Editing a nanobody against a FeoA-like domain

The target is a ferrous iron transporter FeoA-like domain-containing protein from Austwickia.

Target sequence: MPCSKTPLPLAEMPLGVSHTLDSVTVVDGPRRRLSELGLRPGARLTVLRRTAGGGRIVSVDGSRIALDAQITHQLTGYAREATA

Starting nanobody, numbered sequentially along the chain: DVQLVESGGGLVQPGGSLRLSCAASGRTFSGYEMGWFRQAPGKEREFVVAINWGGSTEDAVSLEGRFTISRDNAKNTVYLQINSLRPEDTAVYYCASSRVQLVGADDYSELFDYWGQGTLVTVSS

The two are predicted to dock like this:
């Protein structure tokens, strides 16, 4: 059973469950673009859907961001509790 | 609805350069990711390059930076500059728009909601 203290790669995050981004091991240009779009440690994100090729679409601060498969394995985060 | 119309295609010589235009009619494409795709005869459509509203770009790694996208938001127009043209660049080039921002060199064609009719670029061999 996953818990909020077990970090998950973004590629393994369940759809629709809010997570807090913990680590970013992406390097070079993609790292800079992620930071510009708000994907930094501490950001709240939700995976909205999977894309062909193993990528994901996430929601961050009102924006939708499509991430390729490689990047989804290089971002990890903790689940947020589903509370009102 | 948004309609996208490409122009600027034609016959060019290898090593040449070409600039394609994509004009949006109807609504502005503020907040949209704009992109270019291409489809060579007998092949699947492939991603070329995209640009977000703020000007940050993403391109296909295999194209070696020969394709540069830019946008003029005041004119609702997006451009594709193609340099060092090669016969393998012969294709129909499509402009497309999406409400999703792209990170990474991936084929995101399923994410684009609006597509133009395409403009043919032929590079002589």
């Amino acid at each position: 059973m996953p818990c909020s203290k077990t970090p998950l790669p973004l590629a393994e995050m369940p759809l629709g469950v809010s997570h807090t981004l913990d680590s970013v091991t992406v390097v070079d240009g993609p790292r800079r673009r992620l930071s510009e779009l708000g994907l930094r440690p501490g950001a709240r994100l939700t995976v909205l859907r999977r894309t062909a090729g193993g990528g994901r679409i996430v929601s961050v601060d009102g924006s939708r961001i499509a991430l390729d498969a490689q990047i989804t394995h290089q971002l990890t985060g903790y689940a947020r509790e589903a509370t009102a | 609805d948004v309609q996208l119309v490409e122009s600027g295609g034609g016959l060019v010589q290898p090593g040449g350069s070409l600039r394609l235009s994509c004009a949006a009619s109807g609504r502005t494409f503020s907040g949209y990711e704009m992109g270019w795709f291409r489809q060579a005869p007998g092949k699947e459509r492939e991603f070329v390059v995209a640009i977000n509203w703020g000007g940050s770009t993403e391109d296909a790694v295999s194209l070696e930076g020969r394709f540069t996208i830019s946008r003029d938001n005041a004119k609702n127009t997006v451009y594709l500059q193609i340099n060092s043209l090669r016969p393998e660049d012969t294709a129909v080039y499509y402009c497309a728009s999406s409400r999703v921002q792209l990170v990474g060199a991936d084929d995101y064609s399923e994410l684009f909601d609006y597509w133009g009719q395409g403009t043919l670029v032929t590079v002589s061999s």

Every structure and change in binding described here is computed, and none has been measured.

What does V to D at position 100, in the binder's CDR3, do?

Prediction: The edit is predicted to impair binding. V100 rests against R64, I65 and A66 on a target strand, whereas the aspartate variant cannot be placed reliably. A charge probably suits this snug spot poorly, even with an arginine nearby. The starting design remains the running best.

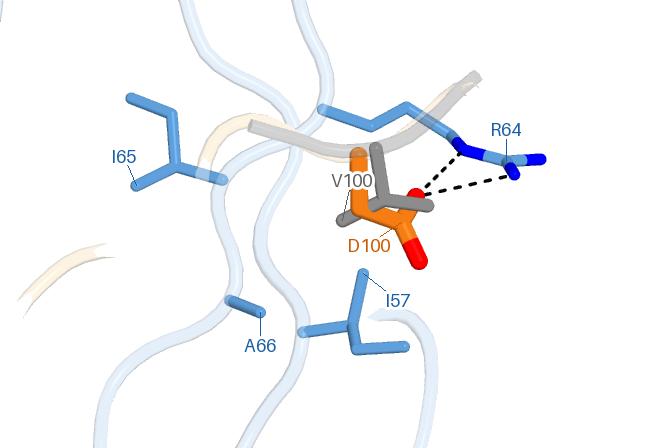
V to D at position 100, with the old side chain gray, the new one orange, and target I57, R64, I65 and A66 blue. These views use one predicted model apiece and draw its polar contacts as dashes; the text counts only contacts that most of the models share.

What about L to I at position 102, also in CDR3?

Prediction: This is predicted to boost binding greatly, and the variant becomes the running best. Either side chain only grazes target A66, but the surrounding loop shifts. Binder G104 gains backbone hydrogen bonds with target A66 and D68, while V103 and A105 lose theirs to D68. Binder D106 meets target G53 and escapes the like charge of D68. Isoleucine branches close to the backbone, so it may help by shaping the loop.

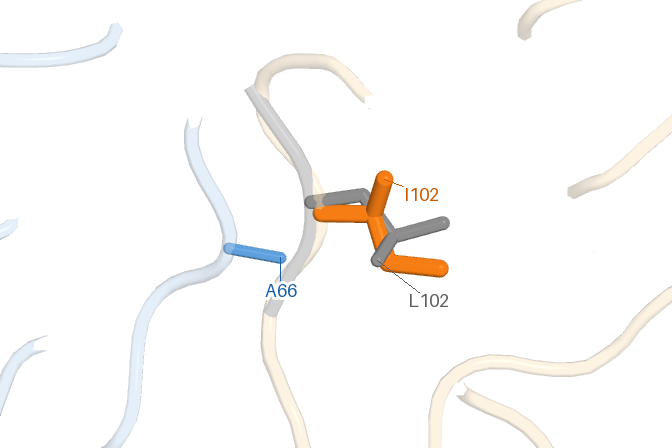
L to I at position 102, beside target A66.

How does A to K at position 105 of CDR3 fare?

Prediction: It is predicted to be very harmful, and A105 stays. Alanine only brushes target D68, while lysine forms a backbone hydrogen bond to it but no salt bridge. Binder V103 regains its bond to D68, and E33 and I102 engage target R33. However, G104 loses its backbone bonds and D106 leaves target G53, losses that may outweigh the gains.

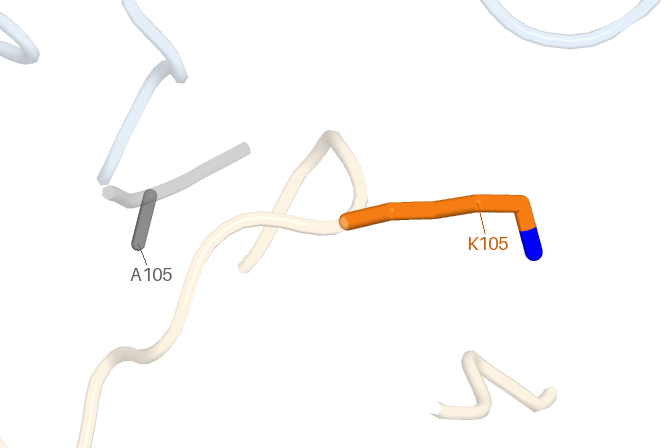
A to K at position 105, with the old binder laid onto the new pose and no target residue close enough to draw.

What happens with G to I at position 104?

Prediction: The edit is predicted to diminish binding and is dropped. G104 makes backbone hydrogen bonds with target A66 and D68. Isoleucine keeps the D68 bond and leans on D68 and I71, but loses A66. Binder D106 gains a hydrogen bond to the backbone of target A69, yet again sits near the negative D68. This stretch may need glycine's flexibility.

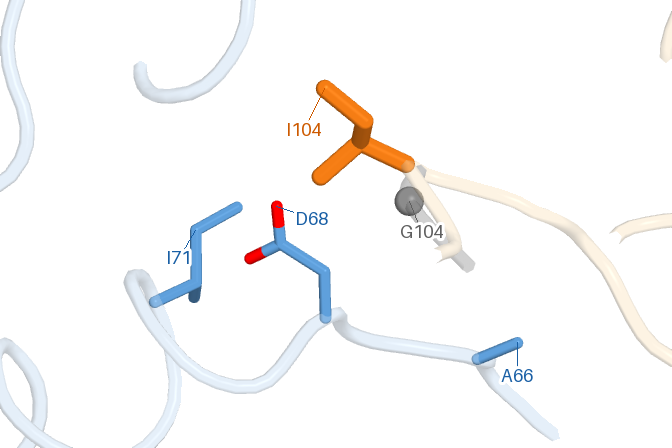
G to I at position 104, with target A66, D68 and I71.

What comes of Q to N at position 101, in CDR3?

Prediction: It is predicted to be severely damaging, so Q101 stays. Glutamine lies against target L37 while its backbone pairs with R64 and A66, much as neighboring strands do in a sheet. With the shorter asparagine, no dependable complex emerges, leaving no contacts to explain the loss.

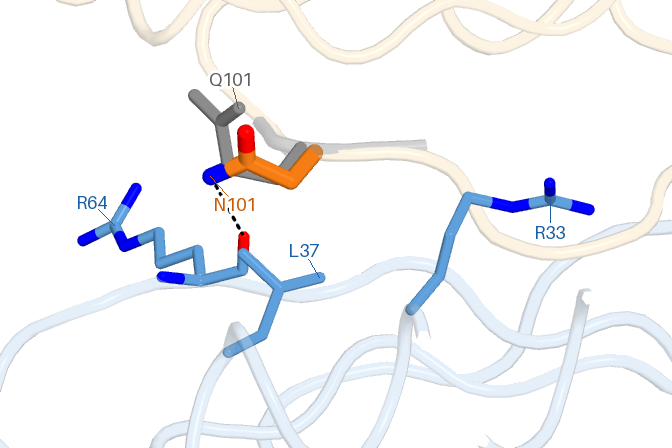
Q to N at position 101, with target R33, L37 and R64.

And D to Y at position 106, further along CDR3?

Prediction: This is predicted to impair binding sharply and is not kept. Aspartate touches target G53, whereas tyrosine lies against D68. Binder E33 and N52 pick up target R33, and V103 bonds to D68, but G104 loses its backbone bonds. The bulky ring may push the loop out of its earlier arrangement.

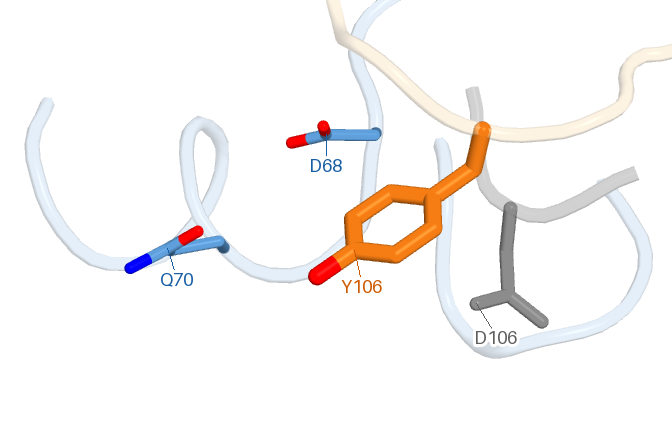
D to Y at position 106 near target D68 and Q70, with the old binder laid onto the new pose.

What if N to W at position 52, G to H at position 104 and A to K at position 105 come together?

Prediction: The set is predicted to be very harmful, and none of it is carried forward. Beforehand, N52 in CDR2 has no lasting contact, G104 bonds to the target backbone, and A105 skims target D68. Afterward, the binder's placement is uncertain. All three edits add bulk, but the blame cannot be assigned to one.

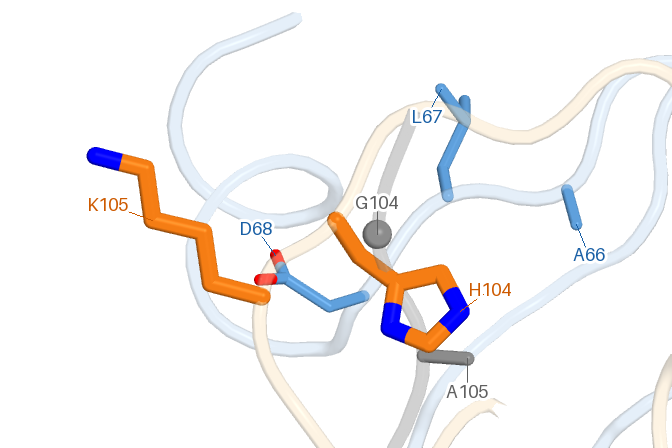
G to H at position 104 and A to K at position 105, with target A66, L67 and D68.

How about Q to D at position 101, A to K at position 105 and Y to W at position 108?

Prediction: Together they are predicted to improve binding, and all three enter the running best. D101 preserves glutamine's contact with target L37 and its backbone bonds to R64 and A66. K105 forms a backbone hydrogen bond to target D68. Where Y108 had no stable contact in the previous best, W108 lies across target A66, L67 and D68.

Binder V103 regains its D68 bond, while G104 loses its bonds and D106 leaves target G53. The same shift accompanied the damaging lysine edit alone, so its companions may compensate, perhaps through tryptophan's broad ring. No variant isolates either of them.

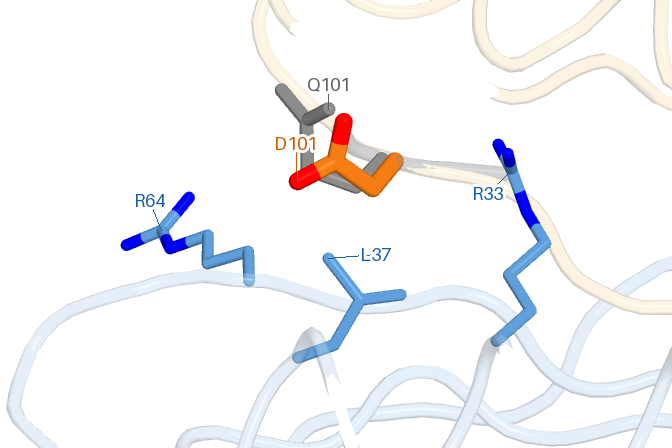
Q to D at position 101, with target R33, L37 and R64.

What does V to F at position 103, in CDR3, do?

Prediction: It is predicted to diminish binding greatly, and valine stays. V103 nestles among target R33, L34, L67 and I71, with backbone bonds to A66 and D68. Phenylalanine keeps those bonds and reaches P30, L37 and I65, but gives up I71. The wider contact brings no benefit, which suggests a largely hydrophobic pocket better sized for valine.

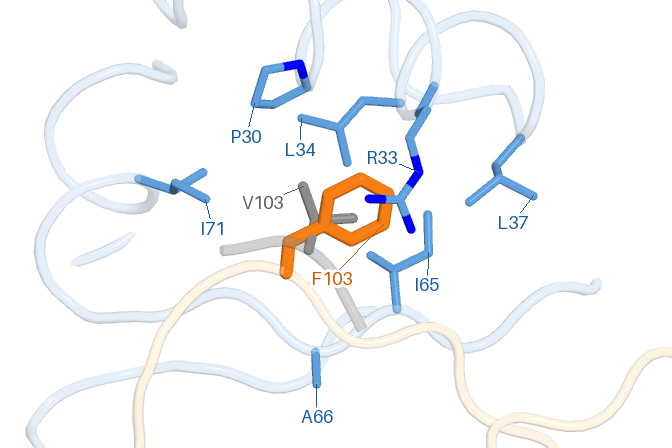
V to F at position 103, among target P30, R33, L34, L37, I65, A66 and I71.

What follows from V to I at position 100, I to N at position 102 and V to Y at position 103?

Prediction: The combination is predicted to be highly damaging and is discarded. In the running best, V100 sits on the target strand, the I102 backbone bonds to target R33, and V103 fills its pocket. The variant has no trustworthy pose. Tyrosine may fit as poorly as phenylalanine, though the edits cannot be separated.

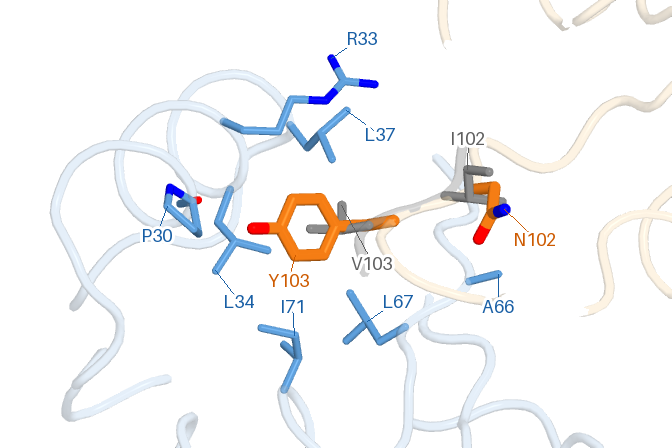
V to Y at position 103 and I to N at position 102, with target P30, R33, L34, L37, A66, L67 and I71.

How do D to E at position 101, E to D at position 110 and L to F at position 111 fare?

Prediction: They are predicted to impair binding severely, and the running best stands. D101 pairs with the target strand, E110 touches target T51 and hydrogen-bonds to the A52 backbone, and L111 meets target I57. The variant cannot be positioned with confidence. These CDR3 edits preserve charge or hydrophobicity, so altered reach and shape may be responsible.

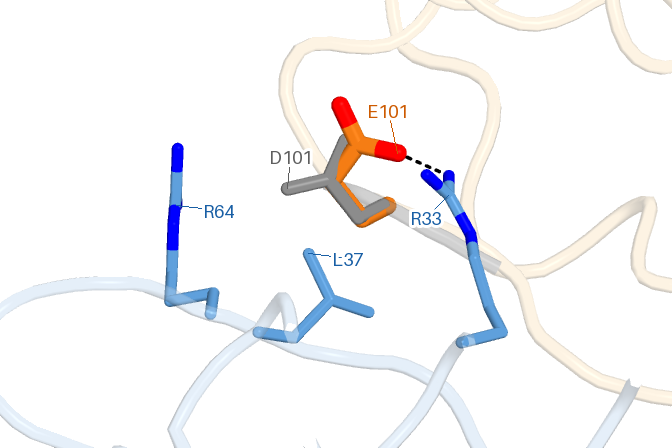
D to E at position 101, with target R33, L37 and R64.

What about V to L at position 103?

Prediction: This is predicted to be very harmful, so V103 remains. Valine's pocket contacts and backbone bonds give way to an unresolved binding mode. Leucine is also hydrophobic, but is longer and branches farther out, again suggesting that shape matters here.

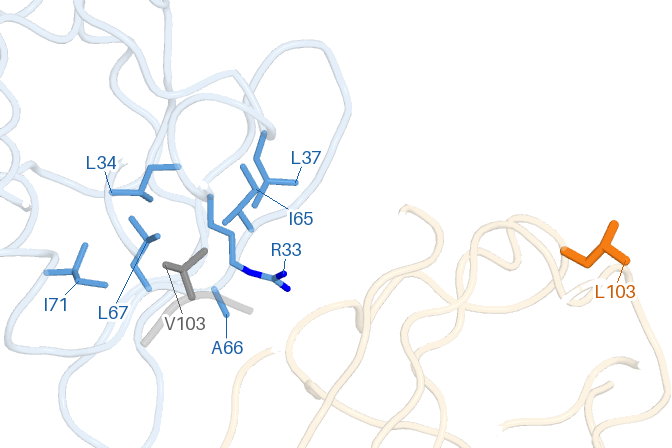
V to L at position 103, with the variant laid onto the earlier pose among target R33, L34, L37, I65, A66, L67 and I71.

What does G to I at position 104 do in the present running best?

Prediction: It is predicted to diminish binding greatly and is dropped. G104 now only grazes target D68 and I71, yet replacing it leaves no reliable complex. Its value probably lies in the backbone shapes it permits.

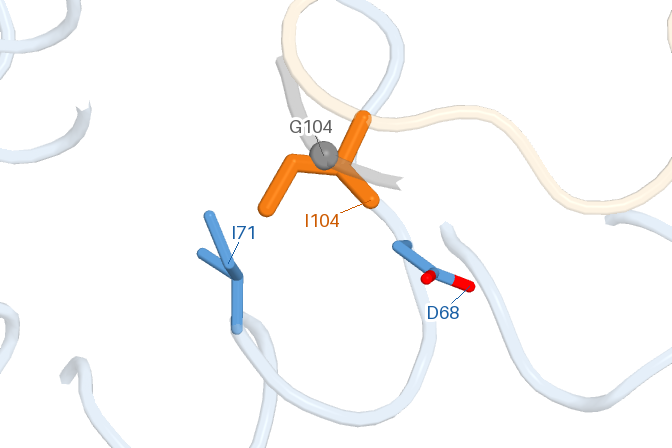
G to I at position 104, beside target D68 and I71.

What happens with I to A at position 102?

Prediction: The edit is predicted to be strongly damaging, and isoleucine stays. Both residues make the same backbone hydrogen bond to target R33, so the contacts do not explain the result. Since leucine also fares worse here, isoleucine's particular shape may brace the loop.

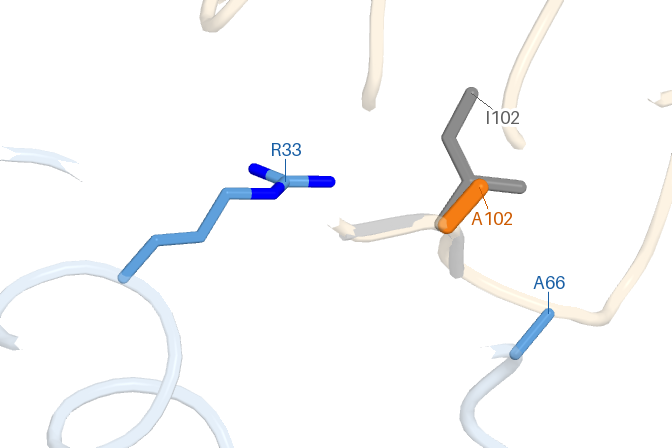
I to A at position 102, with target R33 and A66.

How does N to D at position 52, in CDR2, turn out?

Prediction: It is predicted to be tolerated, with about the same binding, and N52 is retained. Asparagine lightly touches target R33 and L37, while aspartate forms a salt bridge with R33. The cost of stripping water from the new charge may cancel that attraction.

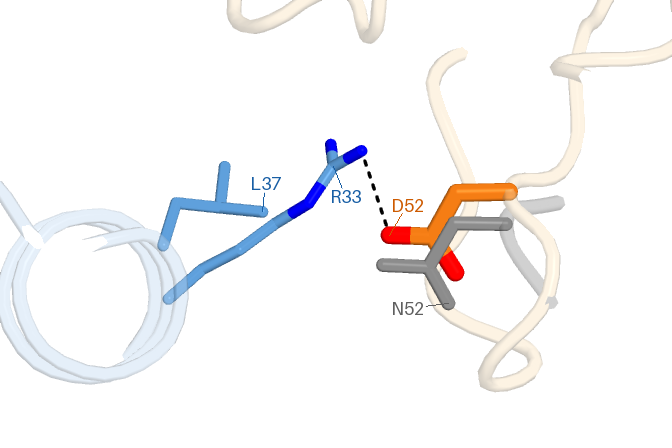
N to D at position 52, with target R33 and L37.

And G to E at position 104?

Prediction: This is predicted to impair binding sharply, so glycine stays. Its faint contacts with target D68 and I71 give way to an uncertain pose. Glutamate could be repelled by D68, but uncharged isoleucine also does poorly, making lost flexibility or crowding the likelier common cause.

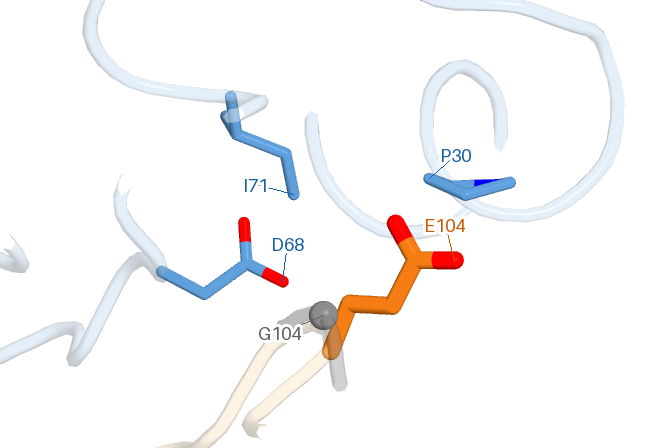
G to E at position 104, with target P30, D68 and I71.

What comes of L to I at position 111?

Prediction: It is predicted to be advantageous, and the variant becomes the running best. Leucine contacts target I57, whereas isoleucine reaches both I57 and A66. Binder N52 also settles against target R33. The different branching seems to fit this hydrophobic strand surface better.

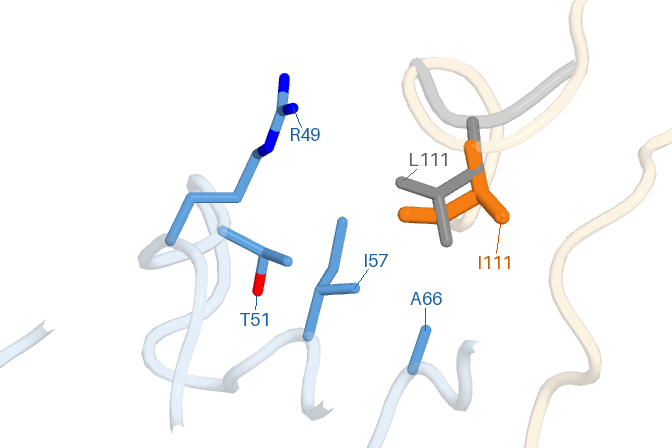
L to I at position 111, with target R49, T51, I57 and A66.

What if T to Y at position 57, V to E at position 103 and W to N at position 108 are combined?

Prediction: The set is predicted to be highly damaging and is not kept. Binder T57 in CDR2 skims target R33, V103 occupies the pocket, and W108 covers target A66, L67 and D68. No credible pose is found after the edits. Putting a charge in the pocket and removing the ring could both contribute.

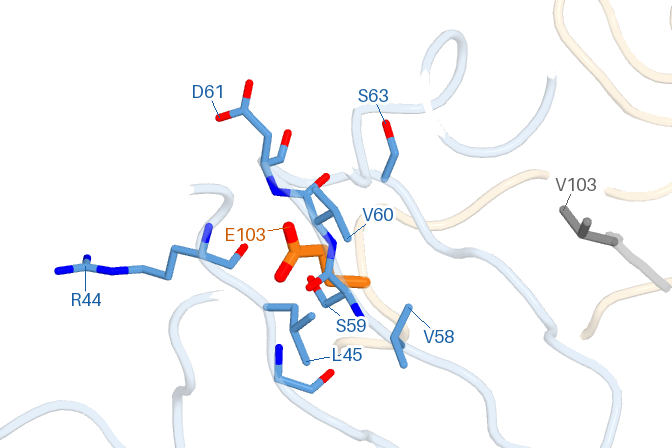
V to E at position 103, with the variant laid onto the earlier pose and target R44, L45, T46, V58, S59, V60, D61 and S63 drawn.

What about S to E at position 56, V to Y at position 103 and G to N at position 104?

Prediction: These are predicted to diminish binding greatly, leaving the running best unchanged. S56 in CDR2 touches target R33 and hydrogen-bonds to it, including through the backbone, while V103 and G104 sit by target I71. The variant's placement is unreliable. Positions 103 and 104 are both sensitive to single edits, so this says little about glutamate at 56.

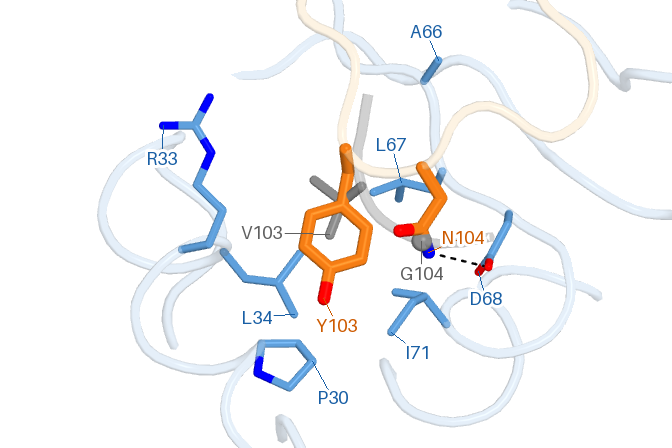
V to Y at position 103 and G to N at position 104, with target P30, R33, L34, A66, L67, D68 and I71.

The best design overall carries Q to D at position 101, L to I at position 102, A to K at position 105, Y to W at position 108 and L to I at position 111. It is predicted to bind far better than the start, with a confidently modelled interface.

Final sequence: DVQLVESGGGLVQPGGSLRLSCAASGRTFSGYEMGWFRQAPGKEREFVVAINWGGSTEDAVSLEGRFTISRDNAKNTVYLQINSLRPEDTAVYYCASSRVDIVGKDDWSEIFDYWGQGTLVTVSS

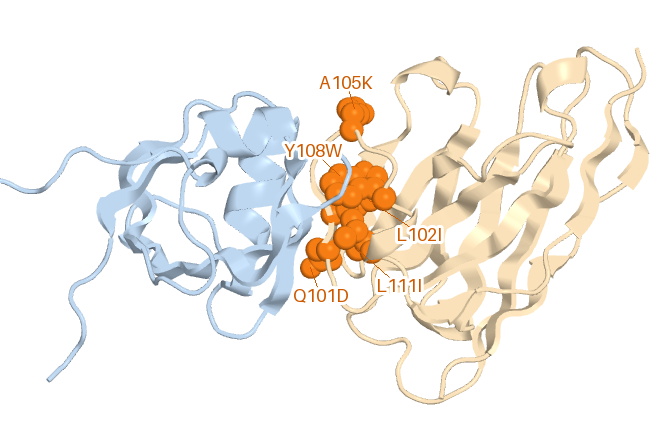
The final complex, with the target pale blue, the binder pale orange and side chains that differ from the start as orange spheres.

The predictions favor a CDR3 whose backbone, at positions 101 and 103, pairs with target R64, A66 and D68. They favor compact, branched hydrophobic side chains: valine at 100 on the strand, isoleucine at 102, valine at 103 in the pocket by target L34, L67 and I71, and isoleucine at 111 against target I57 and A66. Glycine is preferred at 104, while D101, K105 and W108 are supported only as a set. Binder E110 contacts target T51 and A52, and E33, N52, S56 and E58 surround target R33, where an extra salt bridge brings no predicted gain.

The predictions argue against aspartate at 100, asparagine at 101, leucine or alanine at 102, larger residues at 103 or 104, lysine at 105 on its own, and tyrosine at 106. On this target, they favor a well-fitting loop over simply adding contacts.